Designing a nanobody against a TetR-type protein

The target is an HTH tetR-type domain-containing protein, from a family of bacterial DNA-binding regulators. The site considered here is a mix of helices and loops, drawn mostly from the first half of the chain.

The target sequence: MTAEPVPEPVPEPVPGPVPESRPEPGTVRPGGRTARVRAAVLRAAGDVLAEQGFAHLDLADVARRAEVGKTTVYRRWGSVTGLVADLLGDMAEQSLPRTETGSVLGDLRANAALVRRTLADPRQGALFRAVIAAAACDERTGEALRRFYEVRVAEWVPCVEQGVARGELPAGTDPGEVVRAVSAPLYYALLTSGAAPDSGAAERAAGAAVAAARAGVFVGGV

The starting binder, a 126-residue nanobody: QVQLVESGGGLVQAGGSLRLSCAASGNISSSIIMGWYRQTPGSQRELVATIDSVGRTFAGNTNYVDSVKGRFTISGDNAKNTVYLQMSSLKPEDTAVYYCNLESFYYYKPKPYNYWGQGTQVTVSS

Folding the sequences together gives this model.
């Protein structure tokens, strides 16, 4: 299961520059844009979560950091938990598509590598730690986190289904369980150790999930 | 990396219509502003119209420069990350190169990324 929003987990290699000589817009920039305000508020929320954790997340502080009026933030998000839910929804909406390599092992290795890169990023790893901890203590945050992972698991399910169709995995294999098995040890390492999982851990996680799937572990009634 | 592909420019008589399209591809944020700017020789690039997309949905939050209000309509196709500029009642002063712009907002970046198309010529003959 991938947890990564569309954006990359480490400082992006130079963002694809605007095609070479980006013309300086000699125009009035739109002010008050809904997309700009939401992005600023969600960024501020993510920064607080990564830096200080859920217990310190406060709408007034988020508004200050985002340079947005407090009234706007209270009106549009209502609560800290509403803000975290929107952040998780945005992260789900920004999903990277699955990789299709021609084999279930290749595809799930790509999935594990994506999850590992996300969790190894200092900001994103800290963000996921904070949100998972909040979900354990707050029902609305827990619901939002479950929806996030449902979206991410569903994105990669076709890789397992194609593996079954190609005869790589037994008929009746539960695809969602296989995808969850790929990421589970990476999240366990994130939450229980002081270090991000390394590339060897990602390779082992994908290999173990596929080996178990080949053996029928994820077939219903086995 | 985001790429913008523009189409639909050309030569048209005054009073005529054109429809510009701009398709965005690549790693696109769920929070973007897309729009059209235009430029005549010797002038600064001018905003024409913008539309917001939030949660990958063009929500109808639009803005127009006064000189095109009532004549131009911007719209978006959510599934294709494509915006259209329907231009009607075209006037010779609408003659310009039209550039598609995408401002991409990432929740983990302090500044938006700006992407521009190559431009498409619109020429309105009298």
């Amino acid at each position: 299961m991938t947890a990564e929003p569309v954006p990359e987990p480490v400082p992006e290699p130079v963002p694809g520059p605007v095609p070479e000589s980006r013309p300086e817009p000699g125009t009035v920039r739109p002010g008050g844009r809904t997309a700009r305000v939401r992005a600023a508020v969600l960024r501020a929320a993510g920064d607080v979560l990564a830096e200080q954790g859920f217990a310190h997340l406060d709408l007034a502080d988020v508004a200050r950091r985002a340079e947005v009026g407090k009234t706007t933030v209270y009106r549009r998000w209502g609560s800290v938990t509403g803000l975290v839910a929107d952040l998780l929804g945005d992260m789900a909406e920004q999903s990277l598509p699955r990789t299709e390599t021609g084999s279930v092992l290749g595809d799930l290795r790509a999935n594990a590598a994506l999850v590992r890169r996300t969790l190894a990023d200092p900001r994103q790893g800290a963000l996921f730690r904070a949100v998972i901890a909040a979900a354990a203590c707050d029902e609305r945050t827990g619901e939002a986190l479950r929806r996030f992972y449902e979206v991410r698991v569903a994105e990669w399910v076709p890789c397992v289904e194609q593996g079954v169709a190609r005869g790589e995995l037994p008929a009746g294999t539960d695809p969602g369980e296989v995808v969850r098995a790929v990421s589970a040890p990476l999240y366990y390492a994130l939450l229980t150790s002081g270090a991000a999982p390394d590339s060897g851990a990602a390779e082992r996680a994908a290999g173990a999930a596929v080996a178990a799937a080949r053996a029928g572990v994820f077939v219903g009634g086995v | 990396q985001v790429q913008l592909v523009e189409s639909g420019g050309g030569l048209v008589q005054a009073g005529g219509s054109l429809r510009l399209s701009c398709a965005a591809s690549g790693n696109i944020s769920s929070s973007i502003i897309m729009g059209w700017y235009r430029q005549t020789p010797g002038s600064q690039r001018e905003l024409v119209a913008t539309i917001d997309s939030v949660g990958r949905t063009f929500a109808g939050n639009t803005n127009y420069v006064d000189s095109v209000k009532g004549r131009f309509t911007i719209s978006g196709d959510n599934a294709k990350n494509t915006v259209y500029l329907q231009m009607s009642s075209l006037k010779p002063e609408d003659t310009a190169v039209y550039y598609c712009n995408l401002e991409s907002f990432y929740y983990y970046k302090p500044k938006p990324y700006n992407y521009w198309g190559q431009g498409t010529q619109v020429t309105v003959s009298s």

Every structure and outcome below is a computer prediction, and no binding was measured. Each step mutates the working design, the best one so far, in its binding loops CDR1, CDR2 and CDR3.

What do I32K in CDR1 and V54F and R56L in CDR2 do? The starting nanobody has no reliable placement on the target, so the old residues have no known partners. The set is predicted to be harmful and is dropped. The mutant is also unplaced, leaving no contacts to explain why.

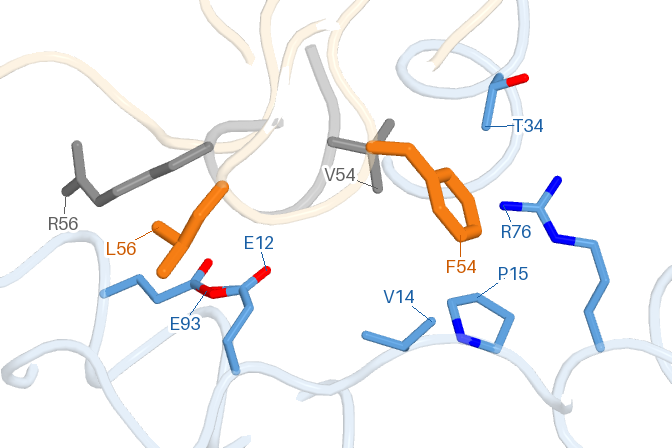
V54F and R56L near target T34, R76 and E93, with the old binder laid onto the new pose, old side chains gray, new ones orange and target residues blue. Dashes in these pictures mark polar contacts in a single prediction; the description keeps to bonds found in a majority of the models.

How about Y107F, which takes the hydroxyl off a CDR3 tyrosine with no known partner? The predicted effect is negative, and the tyrosine stays. The pose remains too uncertain to give a reason.

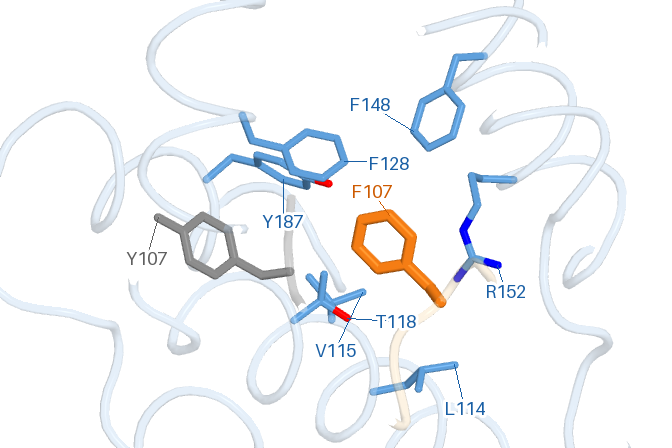
Y107F near target F128, F148 and Y187, with the old binder overlaid on the new pose.

What happens with G55R in CDR2 plus F105V, Y106G and P110K in CDR3? These remove two aromatic rings and add two positive charges, all at positions without established contacts. The combination is predicted to be harmful and is discarded, again with no dependable pose to interpret.

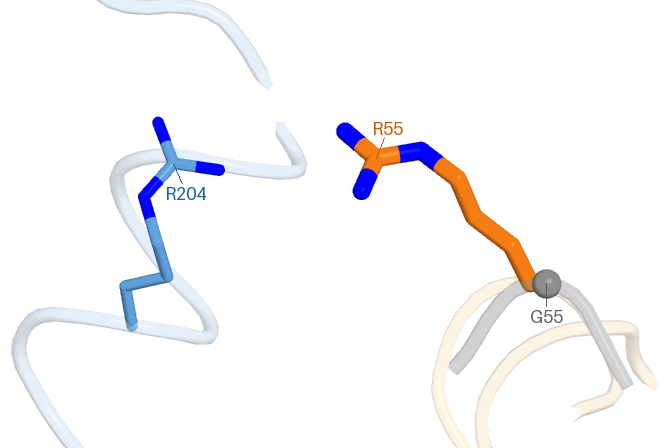
G55R near target R204, with the old binder overlaid on the new pose.

Does N27M matter? It swaps a polar CDR1 asparagine, its contacts unknown, for a flexible hydrophobic chain. The mutation is predicted to be harmless, but gains nothing and is not kept. The methionine only grazes target L96, probably too lightly to count.

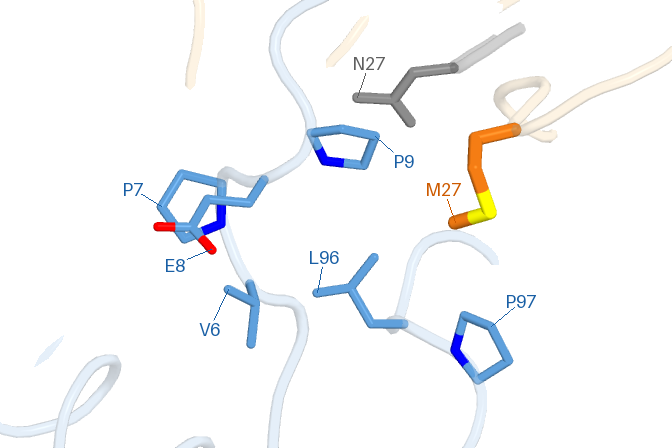
N27M near target E8, L96 and P97.

What of S31R in CDR1 with E103D in CDR3? One adds a positive charge and the other shortens an acid, and neither old residue has an assigned partner. The predicted effect is negative, so both are dropped. With no settled pose, the cause is unclear.

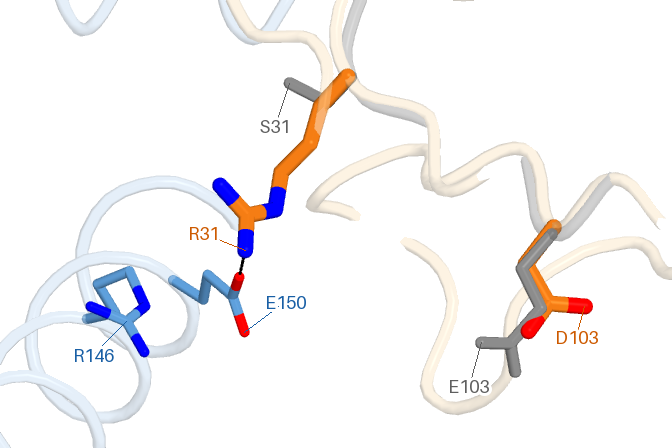
S31R and E103D near target R146 and E150, with the old binder overlaid on the new pose.

How does P112A fare, replacing a rigid CDR3 proline of unknown contacts? It is predicted to be harmful, and the proline stays. A looser loop could be responsible, but there is no trustworthy pose to support that.

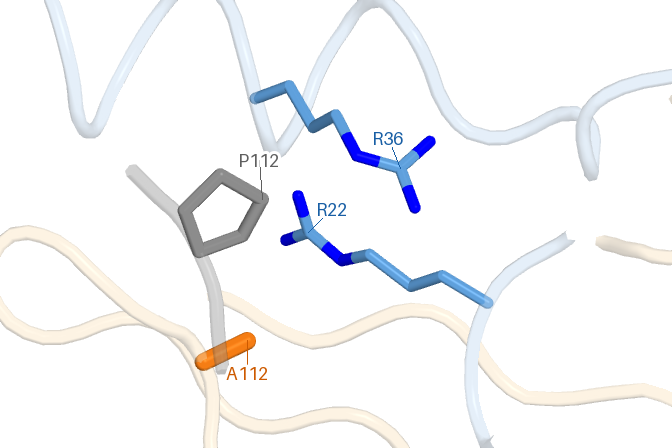
P112A near target R22 and R36.

What comes of S29M, I33Y, R56M and Y106F, spread over all three loops? The old residues have no established contacts. The predicted effect is negative and the set is left behind, with the placement still too doubtful to say why.

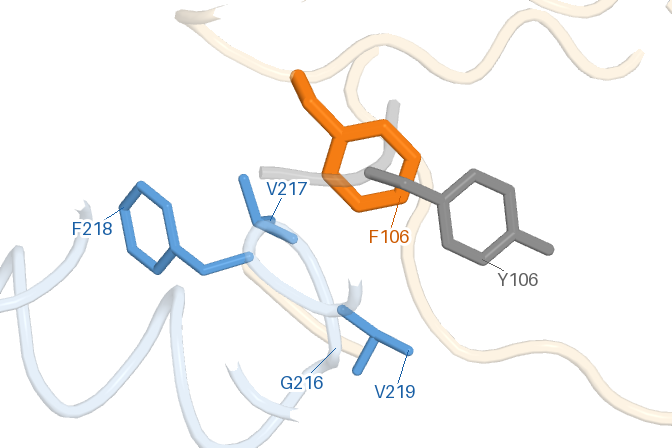
Y106F near target V217, F218 and V219, with the old binder overlaid on the new pose.

What do aromatic rings do at S30Y in CDR1 and V54W in CDR2? Both replace small residues without known partners. The pair is predicted to be harmful, with no clear pose to explain it. The starting sequence remains the working design.

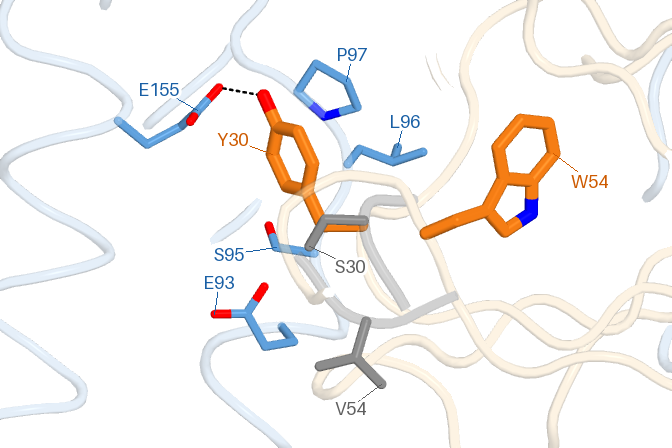
S30Y and V54W near target E93, L96 and E155, with the old binder overlaid on the new pose.

What does a ring do at G55Y? This CDR2 glycine likewise has no known partner. The predicted effect is strongly positive, and the mutant becomes the working design. The nanobody now has a defined pose, with its Y55 lying against target R38 and D86 and hydrogen bonding to D86. Tyrosine probably suits this spot because an uncharged ring can rest beside an arginine while its hydroxyl reaches an acid.

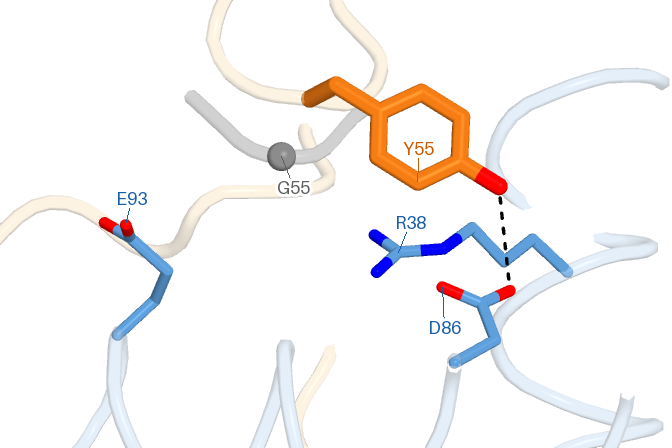
G55Y near target R38, D86 and E93.

How do N27H and S31N in CDR1 and D52E in CDR2 play out? Binder N27 has no stable contact, and S31 hydrogen bonds to target R38. Binder D52 sits against target G32, T34 and A35, bonding to the backbone of the latter two. The trio is predicted to be helpful and is carried forward.

The pose shifts. Binder H27 meets target Q94 and P97 and bonds to the S95 backbone, while binder N31 trades R38 for packing and a hydrogen bond to the backbone of target A35. Binder E52 keeps the aspartate's contacts and adds another hydrogen bond to target T34, perhaps through its longer reach. Any of the three could account for the gain.

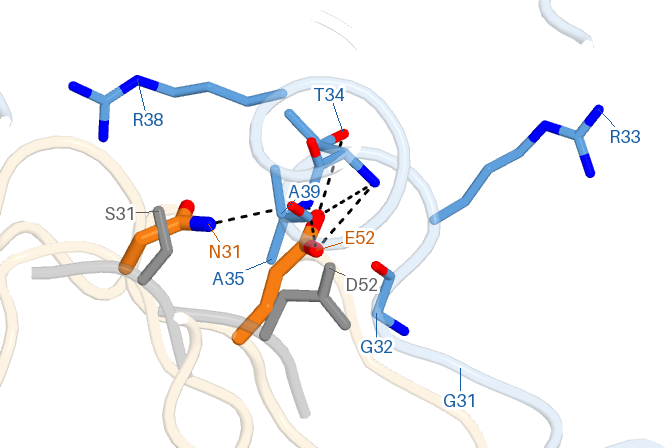
D52E and S31N near target G32, T34, A35 and R38.

What if two CDR3 rings become branched chains, through F105L and Y113I? Binder F105 rests on target R36 and A39, its backbone bonded to Q94, and binder Y113 touches target P13. The predicted effect is positive, and both mutations are kept.

Binder L105 now lies on target A35 and R36 with its backbone bond intact, and binder I113 touches target V10 as well as P13. Elsewhere, binder S29 gains a hydrogen bond to target Q94, binder Y107 reaches target L42, and a backbone bond to target R43 passes from binder Y108 to K109. The smaller side chains may let the loop settle more closely.

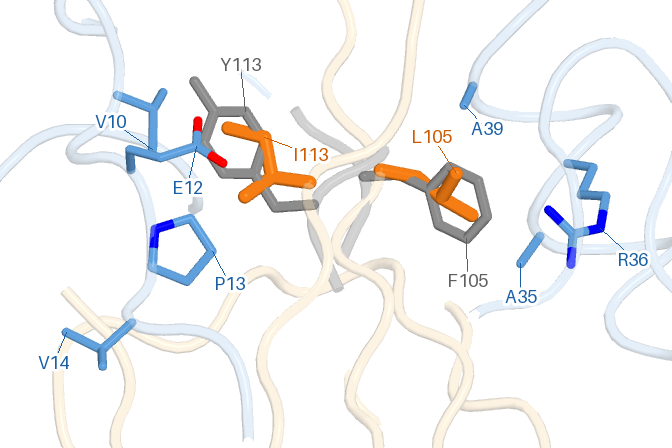
F105L and Y113I near target V10, P13, A35 and R36.

What does Y106R do to a CDR3 position that leans on target Q94? It is predicted to be harmless but no better, so the working design is unchanged. The arginine forms a salt bridge with target E8, while hydrogen bonds from binder S29 to target Q94 and from binder N101 to target R29 disappear. The gain and losses may cancel.

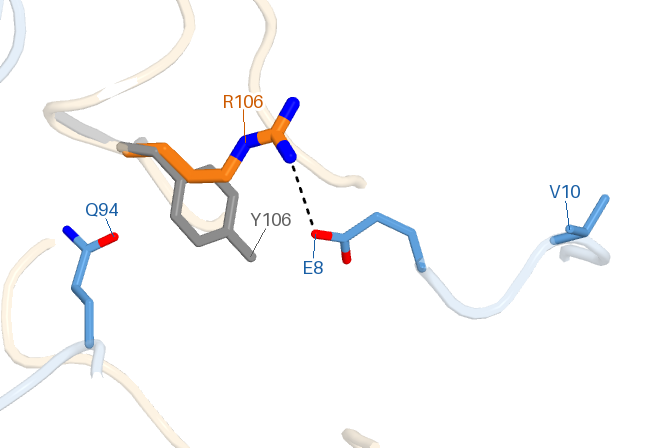
Y106R near target E8, V10 and Q94.

And Y106R together with S29T, S104L and I113E? Binder S29 bonds to target Q94 and binder Y106 leans on it. Binder S104 has no stable partner, and I113 touches target V10 and P13. The set is predicted to be helpful, and all four join the working design.

In a shifted pose, binder T29 packs against target Q94, L104 brushes it and R106 hydrogen bonds to it. Binder E113 has no lasting contact, while binder S30 gains a bond to target R38. A better fit around Q94 is a plausible reason. Since Y106R alone made little difference, the gain seems to need at least one of its companions.

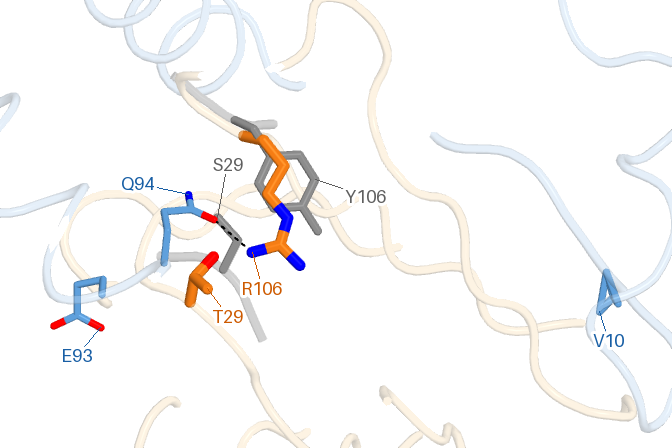
Y106R and S29T near target V10, E93 and Q94.

What follows from T29A, N31S, E52D and Y55R? Binder T29 touches target Q94, N31 holds target A35, E52 grips target G32, T34 and A35, and Y55 packs and bonds with both target R38 and D86. The predicted effect is strongly negative, and none is kept.

The pose moves again. Binder A29 still touches Q94, S31 returns to R38, D52 gives up some of its hold on T34, and H27 loses a bond to the target E93 backbone. Binder R55 makes a salt bridge with D86 but puts its positive charge close to R38. That repulsion and the lost ring are likely culprits, which a few new packing contacts elsewhere do not offset, though the four mutations cannot be separated.

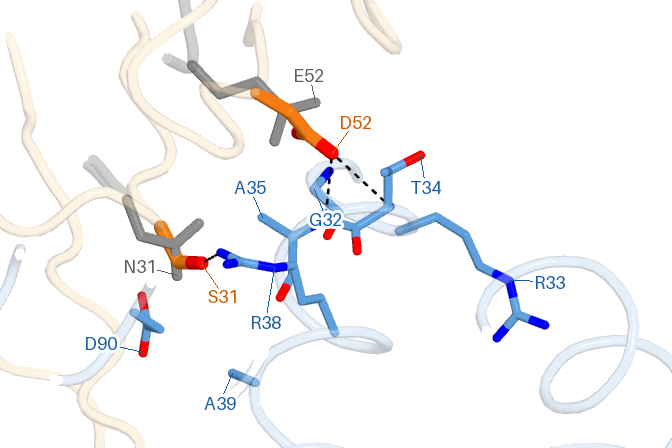
E52D and N31S near target G32, T34, A35 and R38.

The best design overall therefore carries N27H, S29T, S31N, D52E, G55Y, S104L, F105L, Y106R and Y113E. It is predicted to be far better than the start, with a confidently modelled interface.

Its sequence: QVQLVESGGGLVQAGGSLRLSCAASGHITSNIIMGWYRQTPGSQRELVATIESVYRTFAGNTNYVDSVKGRFTISGDNAKNTVYLQMSSLKPEDTAVYYCNLELLRYYKPKPENYWGQGTQVTVSS

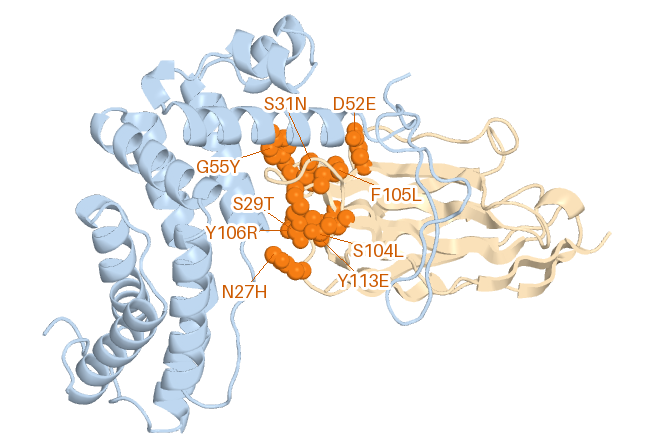
The whole final complex, with the target pale blue, the binder pale orange and side chains that differ from the start as orange spheres.

The predictions favor, above all, a tyrosine at binder position 55 against target R38 and D86, the only mutation that helped on its own. They also favor polar side chains that reach the target backbone: binder E52 and N31 at target T34 and A35, and binder H27 at target E93 and S95. A leucine at binder 105 fits against target A35 and R36, while binder T29 and R106 gather around target Q94. These all arrived in groups, so their individual worth is less certain.

Unchanged residues carry part of the modelled interface too. Binder E103 forms salt bridges with target R29 and R36, binder R56 pairs with target E93, and binder Y107 sits among target L87, M91, Q94 and Q124, bonding to the last. The predictions lean toward keeping that acid, base and tyrosine, although the steps that altered them lacked reliable poses. They argue against arginine at position 55, present in two harmful sets, and against assuming that extra bulk or a new salt bridge is enough. What they favor is packing combined with hydrogen bonds, with no like charge crowding target R38.